Biochemist: The target is an Amphi-Trp domain-containing protein from Thermodesulfobacteriaceae: MGEMKKEIKLYFDRDSLSALLNQISMDMKSGYMSIGDLKIEAPSDVEVEIEYKEKEEADGKIKCIMEWELKWYKK

The starting design is an 87-residue minibinder: MEILEEKPDRFVFREGGVLKVFIIVAGRLHYIEVGENVVTATTEDGKVYEMPVYSEEKLSDGEKTWLARNAAYFAINAAAAEEAAAQ

Structure prediction before any mutation:
């Protein structure tokens, strides 16, 4: 019931994605992260899970998915 | 012109239906226009960098402002790459 979710779906080229990652890295060093209009306090300690998958779709195309999950408890 | 946000490091406004941002990133002023399929960043020396980006869903003004900040980092990276290639 009390779940809060912010989601943004964007199509980037490699350079745009690289710039986004740079922004996230710099914000993290300043103590926060932001996703659109949501600003959250950055964790001091975080569990990181990284997963890569390939899925064959009905038309034969291979969809590649990379997931980076960051997990921590709010203080 | 409709002013949306006014802070020491950024000024966000709408003009002609286009969201526009003056923003300081890494000590440098950037002028950003948030288009439908591209966000453009003009650096202090007048160079224009185009960050391609697309969203199937309509973005809020806050989300567009967030993309404008990303485009400033995009321009910084692009300018640095140009300088490195010139050496």
């Amino acid at each position: 019931m009390g779940e809060m979710k912010k989601e943004i779906k964007l199509y980037f080229d490699r350079d745009s994605l690289s710039a986004l990652l740079n922004q996230i890295s710099m914000d993290m060093k300043s103590g926060y992260m932001s996703i659109g209009d949501l600003k959250i306090e950055a964790p001091s300690d975080v569990e990181v899970e990284i997963e890569y998958k390939e899925k064959e779709e009905a038309d034969g195309k291979i969809k590649c998915i990379m997931e980076w999950e960051l997990k921590w408890y709010k203080k | 012109m409709e002013i949306l946000e006014e802070k020491p490091d950024r000024f966000v406004f709408r003009e002609g239906g286009v969201l526009k941002v003056f923003i300081i990133v890494a000590g440098r002023l950037h002028y950003i226009e948030v288009g439908e399929n591209v966000v453009t960043a003009t650096t202090e020396d007048g160079k224009v960098y185009e960050m391609p980006v697309y969203s199937e869903e309509k973005l809020s003004d806050g989300e567009k402002t967030w993309l404008a900040r990303n485009a400033a980092y995009f321009a910084i990276n692009a300018a640095a790459a140009e300088e490195a290639a010139a050496q």

Where do they meet?

Structural biologist: The binder's helix lies against the target's helix, from Asp15 to Asp27, and reaches a hydrophobic patch around target Ile8, Leu10, Leu20 and Ile35. A binder loop runs alongside target Lys9 to Phe12. Computation, not experiment, underlies every structure and effect on binding described here.

Biochemist: Binder Asn70, in the helix, touches target Leu20 and makes a backbone hydrogen bond to Gln23. How does N70T affect the thermodynamic favourability of binding?

Structural biologist: It is predicted to rise sharply. Threonine keeps those contacts, packs against target Ala19 and adds a hydrogen bond to Gln23; binder Tyr73 also reaches Ala19. A methyl and a hydroxyl probably suit this partly polar spot. This candidate becomes the baseline for further mutations.

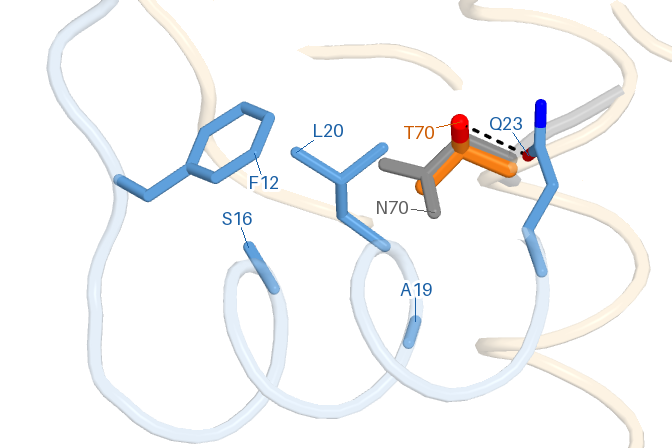
N70T near target Ala19, Leu20 and Gln23, with the old side chain gray, the new one orange and target residues blue. Each close-up shows one of several predicted models, with close polar atoms joined by dashes; the text counts only contacts that most of the models share.

Biochemist: Trp66, on the binder's helix, contacts target Ile8, Leu10, Leu20 and Ser34 to Gly36, hydrogen-bonding to Ser34. What's W66Y likely to do to binding?

Structural biologist: Diminish it, the prediction says. Tyrosine keeps the bond to target Ser34's backbone but loses the other Ser34 bond, along with Ile8 and Leu10. Its smaller ring apparently cannot span the patch.

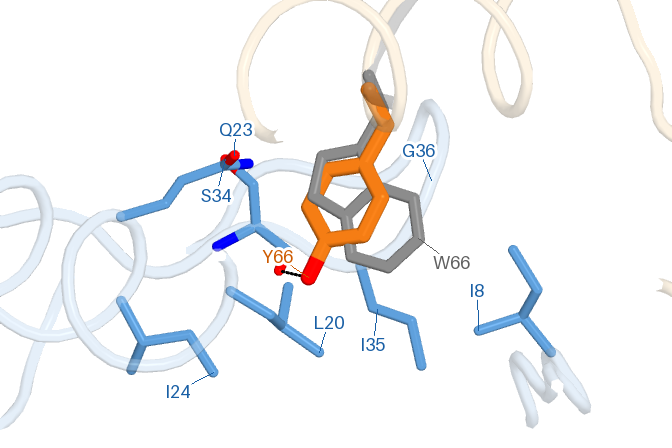
W66Y with target Ile8, Leu20, Ser34 and Ile35.

Biochemist: Binder Glu15 has no steady contact, Gly62 grazes target Gly36 and Asp37, Thr70 bonds to target Gln23, and Phe74 covers target Asp15, Ser16 and Ala19. Would E15D/G62S/T70V/F74Y disrupt binding?

Structural biologist: Yes, predicted binding weakens. Ser62 meets target Asp37 and Tyr74 keeps the ring's contacts, but Val70 lacks the hydroxyl for bonding to target Gln23. That may contribute, as may lost packing against target Lys6 and Leu10.

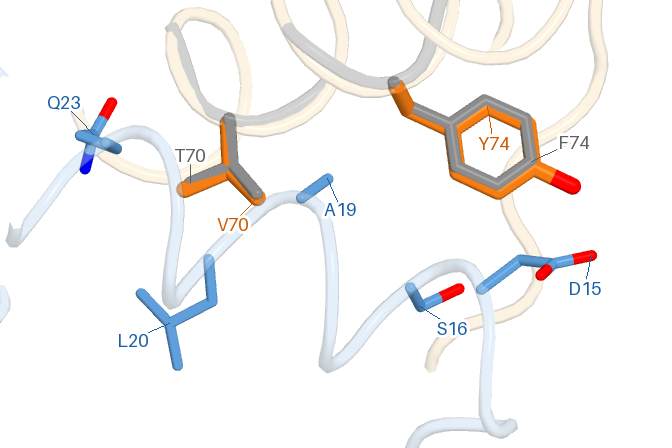
T70V/F74Y with target Asp15, Ala19 and Gln23.

Biochemist: Does W66V, replacing the binder's ring across the hydrophobic patch, improve recognition of the target?

Structural biologist: No, modelled recognition worsens greatly. Valine only brushes target Gln23, Ser34 and Gly36, suggesting that hydrophobicity without reach is insufficient.

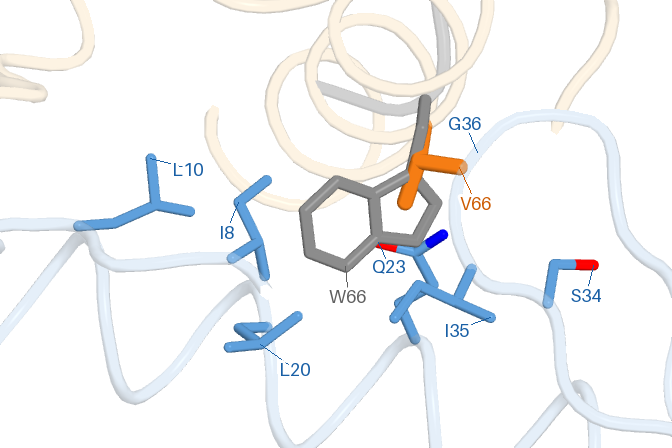
W66V with target Ile8, Leu10, Leu20 and Ser34.

Biochemist: Binder Pro52 touches target Asp13, Glu63 pairs with target Lys6, and Tyr73 lies on target Ala19, Gln23 and Met26. With Trp66 changed too, is P52H/E63K/W66N/Y73W likely to gain or lose affinity?

Structural biologist: A large loss is predicted. Asn66 hydrogen-bonds to target Gln23 and Gly36 but abandons the hydrophobic patch, a plausible cause. The Asp13 contact and Lys6 salt bridge also go, so blame is uncertain.

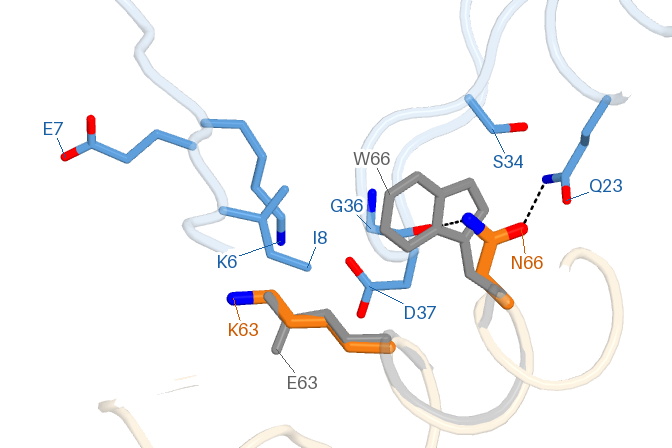
W66N/E63K with target Lys6, Gln23 and Gly36.

Biochemist: Binder Phe11 sits on a strand without lasting target contact. How does F11L affect the favourability of binding?

Structural biologist: It is essentially unaffected in the prediction. Leucine makes no steady contact either, and the baseline stays.

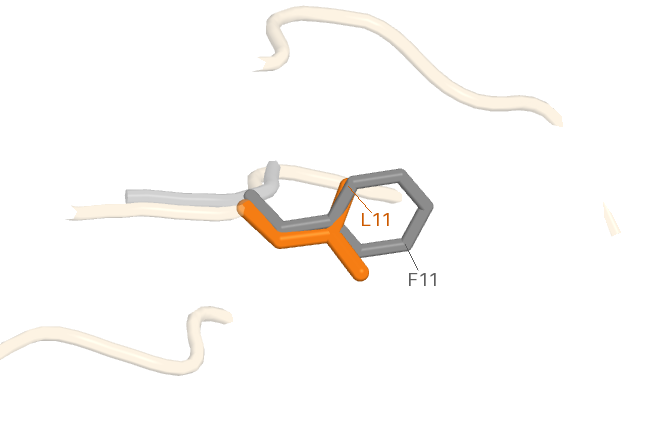
F11L, with no target residue close enough to draw.

Biochemist: Binder Glu56 hydrogen-bonds to target Tyr11, Arg69 forms a salt bridge with target Asp27, and Thr70 and Tyr73 contact the target's helix. What's E56V/R69S/T70V/Y73F likely to do?

Structural biologist: Greatly diminish predicted binding. Ser69 bonds to target Gln23, but the salt bridge, Glu56's bond and Thr70's side-chain bond vanish. These polar losses probably add up.

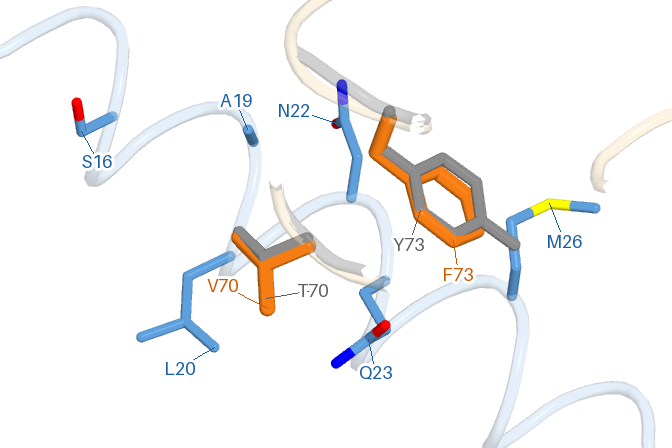
Y73F/T70V with target Ala19, Gln23 and Met26.

Biochemist: Would Y73F alone, at the ring resting on target Ala19, Gln23 and Met26, disrupt binding?

Structural biologist: No, modelled binding looks undisturbed. Phenylalanine keeps those contacts and adds target Asn22, so the hydroxyl seems dispensable. The baseline retains tyrosine.

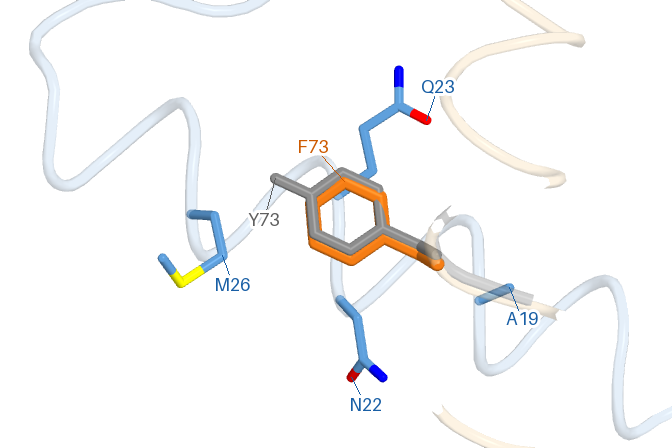
Y73F with target Ala19, Asn22, Gln23 and Met26.

Biochemist: Tyr54, in the binder's loop, packs against target Tyr11, and their backbones hydrogen-bond. Does Y54V improve recognition?

Structural biologist: No, predicted recognition is about the same, and the baseline stands. Valine preserves both interactions, although binder Ser55 loses its bond to target Lys9. Backbone pairing may matter more here than the ring.

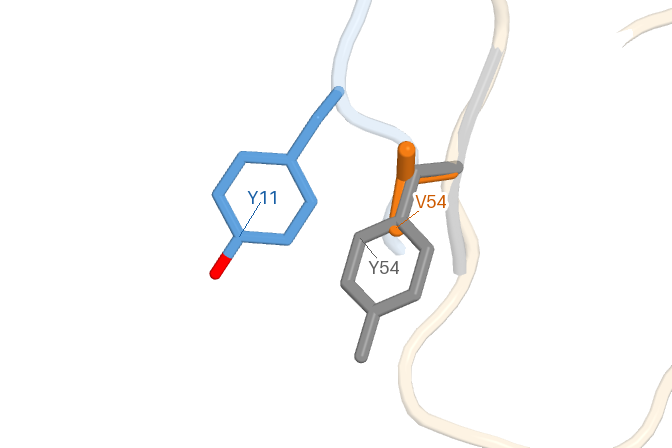
Y54V with target Tyr11.

Biochemist: Binder Pro52 meets target Asp13, Tyr54 and Glu56 meet target Tyr11, and Glu63 meets target Lys6, Ile8 and Gly36. Assess whether P52V/Y54H/E56R/E63L gains or loses affinity.

Structural biologist: It is expected to lose a great deal. The backbone bonds at 52 and 54 survive, but Arg56 disengages, Leu63 keeps only target Ile8, and binder Trp66 and Leu67 lose target Leu10. This whole edge seems to loosen.

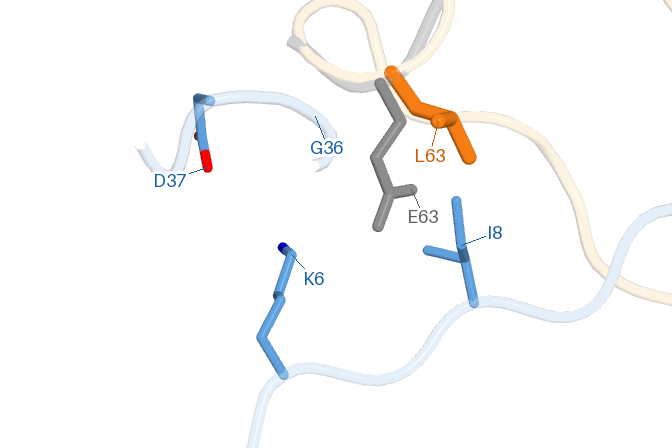
E63L with target Lys6, Ile8, Gly36 and Asp37.

Biochemist: Binder Tyr54 pairs with target Tyr11, Gly62 skims target Gly36 and Asp37, and Arg69 and Thr70 both contact target Gln23. How does Y54L/G62H/R69Y/T70Y affect favourability?

Structural biologist: Computed favourability falls steeply. The binder cannot be placed reliably, so contacts offer no explanation. Crowding by tyrosine at 70 is only a guess.

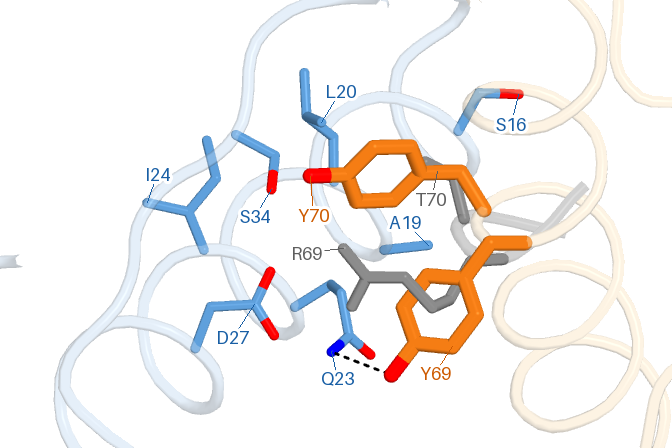
T70Y/R69Y with target Leu20, Gln23 and Asp27.

Biochemist: Leu59, in the binder's loop, rests against target Leu10. What's L59K likely to do?

Structural biologist: Likely diminish binding, by the prediction. Lysine hardly reaches Leu10, and binder Glu63 stops packing against target Lys6. A charge probably suits this nonpolar contact poorly.

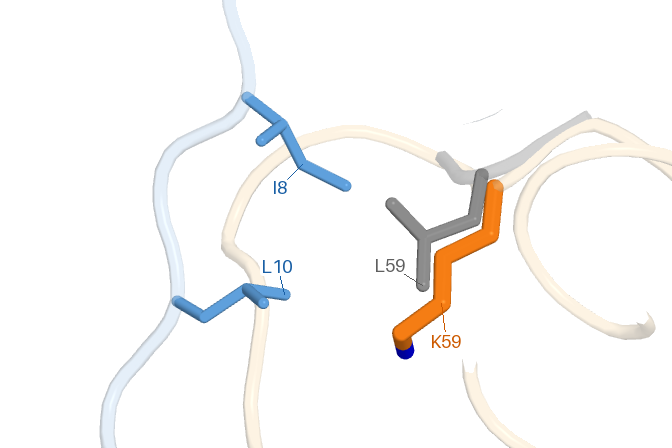
L59K with target Ile8 and Leu10.

Biochemist: Binder Phe11, Val18 and Ala26 lack steady target contacts, while Phe74 covers target Asp15, Ser16 and Ala19. Would F11L/V18I/A26L/F74Y disrupt binding?

Structural biologist: No, it enhances predicted binding and becomes the baseline. Leu26 grazes target Met26 and Tyr74 keeps the same partners, so the contacts do not clearly explain the gain. F11L alone is neutral, and no other mutation here is isolated.

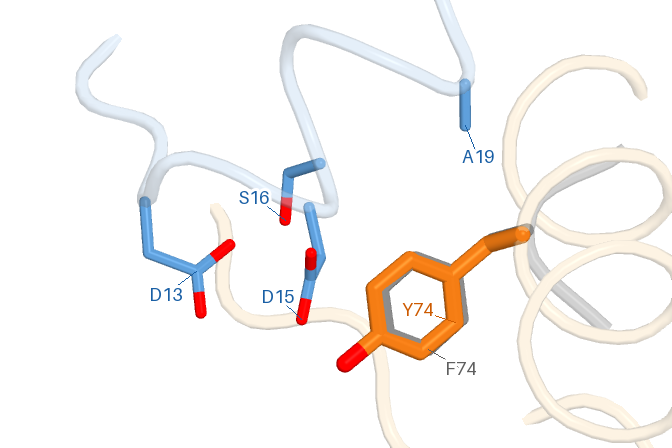
F74Y with target Asp13, Asp15, Ser16 and Ala19.

Biochemist: Binder Tyr31 and Val34, on a strand, and Thr65, on the helix, make no stable target contact; Gly62 brushes target Gly36 and Asp37. Does Y31D/V34N/G62S/T65I improve recognition?

Structural biologist: No, predicted recognition is much worse. Only Ser62 contacts the target, at Asp37, which explains little. Polar replacements on the strand might destabilise the binder's own fold.

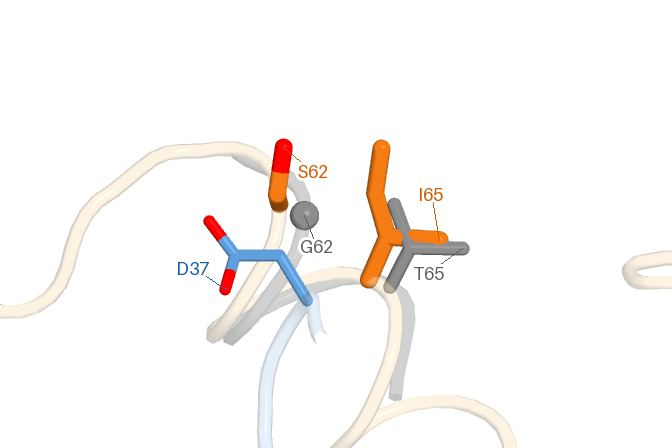
G62S/T65I with target Asp37.

Biochemist: On the binder's helix, Glu63 touches target Ile8 and Gly36, Leu67 touches target Leu10 and Phe12, Arg69 pairs with target Asp27, and Tyr73 lies along the target's helix. Does E63D/L67Y/R69N/Y73F gain or lose affinity?

Structural biologist: It is predicted to lose affinity. Asp63 gains a salt bridge to target Lys6 and a bond to Asp37's backbone, but Tyr67 loses target Phe12 and Asn69 loses target Asp27. Those losses may outweigh the gains.

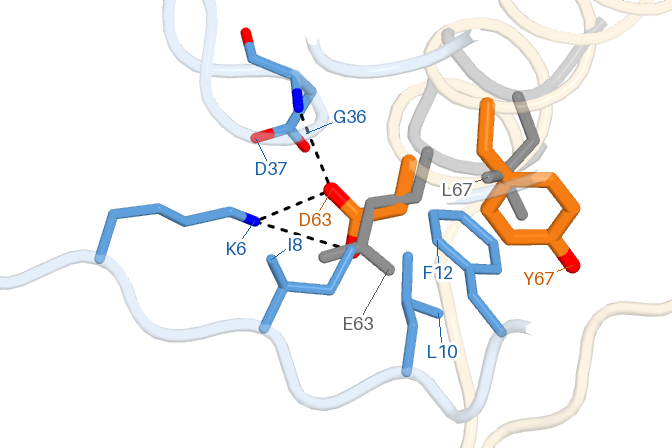
E63D/L67Y with target Lys6, Leu10, Phe12 and Asp37.

Biochemist: Binder Trp66 still spans the hydrophobic patch in this baseline. How does W66Y affect favourability here?

Structural biologist: It goes down in the prediction. Tyrosine again misses target Ile8 and Leu10, supporting a need for the larger ring.

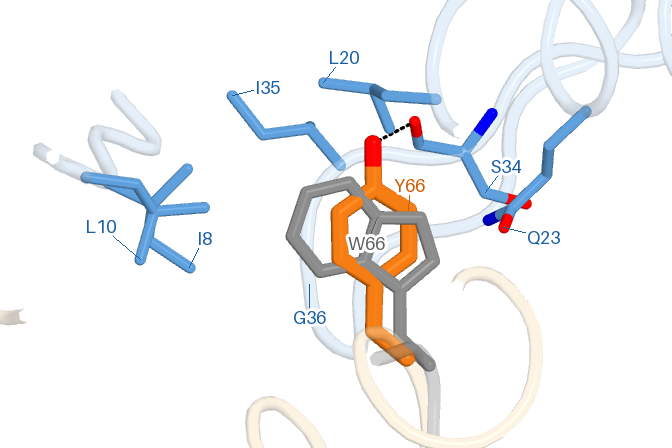
W66Y with target Ile8, Leu10, Leu20 and Ile35.

Biochemist: In the binder's loops, Leu26 skims target Met26, Val53 touches target Leu10 and Phe12, Glu56 bonds to target Tyr11, and Leu59 meets target Ile8 and Leu10. What's L26I/V53A/E56D/L59Y likely to do?

Structural biologist: Diminish modelled binding. Tyr59 keeps its packing and bonds to target Lys9's backbone, but Ala53 loses target Leu10 and Asp56 scarcely reaches target Tyr11. The shortened side chains may be responsible.

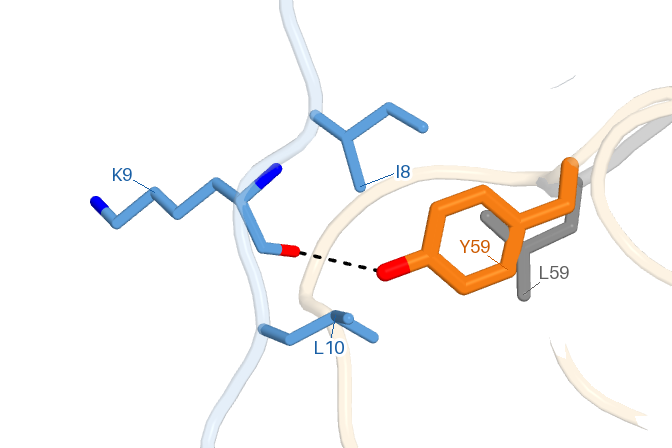
L59Y with target Ile8, Lys9 and Leu10.

Biochemist: Binder Met51 touches target Ser16, Glu56 bonds to target Tyr11, and Tyr73 and Asn77 both contact target Asn22. Would M51E/E56Q/Y73M/N77H disrupt binding?

Structural biologist: Yes, predicted binding is severely disrupted. No dependable arrangement of the complex emerges, leaving the cause unresolved.

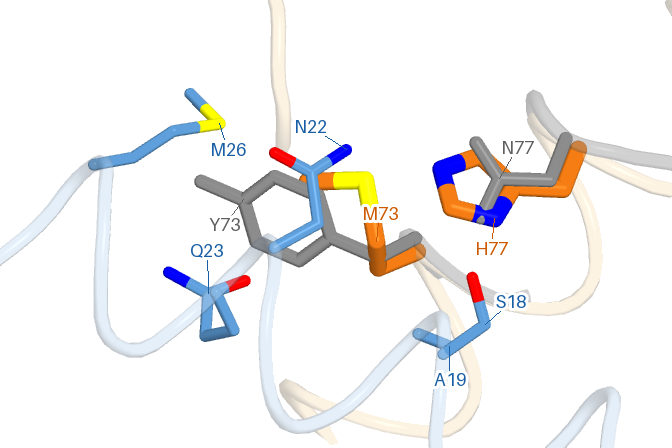
Y73M/N77H with target Ala19, Asn22 and Met26.

Biochemist: Which candidate comes out best overall?

Structural biologist: The one carrying F11L/V18I/A26L/N70T/F74Y, with a confidently modelled interface and far better predicted binding than the start: MEILEEKPDRLVFREGGILKVFIIVLGRLHYIEVGENVVTATTEDGKVYEMPVYSEEKLSDGEKTWLARTAAYYAINAAAAEEAAAQ

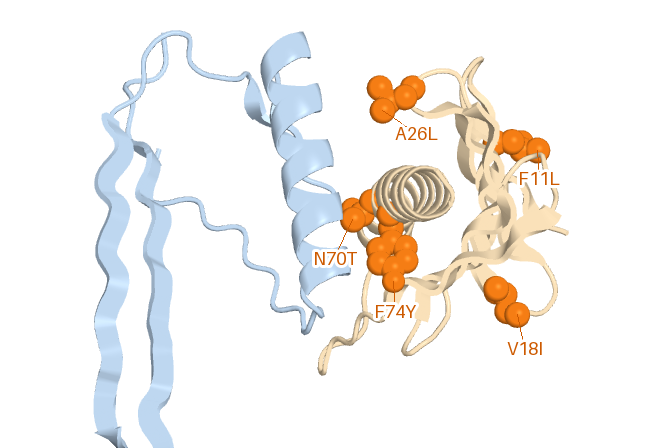
The final complex, with the target pale blue, the binder pale orange and side chains that differ from the start as orange spheres.

Biochemist: What does this target want from a binder?

Structural biologist: The predictions favour tryptophan at binder position 66 to span the hydrophobic patch, threonine at 70 to pack and bond to target Gln23, and a nonpolar residue such as leucine at 59. Position 73 accepts tyrosine or phenylalanine, and 54 tolerates valine with its backbone pairing intact.

Combined mutations give weaker support for keeping binder Val53 and Leu67 against target Leu10 and Phe12, Glu56 reaching target Tyr11, Arg69 pairing with target Asp27, and an aromatic ring at 74. The predictions disfavour shrinking Trp66, putting lysine at 59 and, less certainly, removing several polar contacts together or making the binder's strand at 31 and 34 more polar.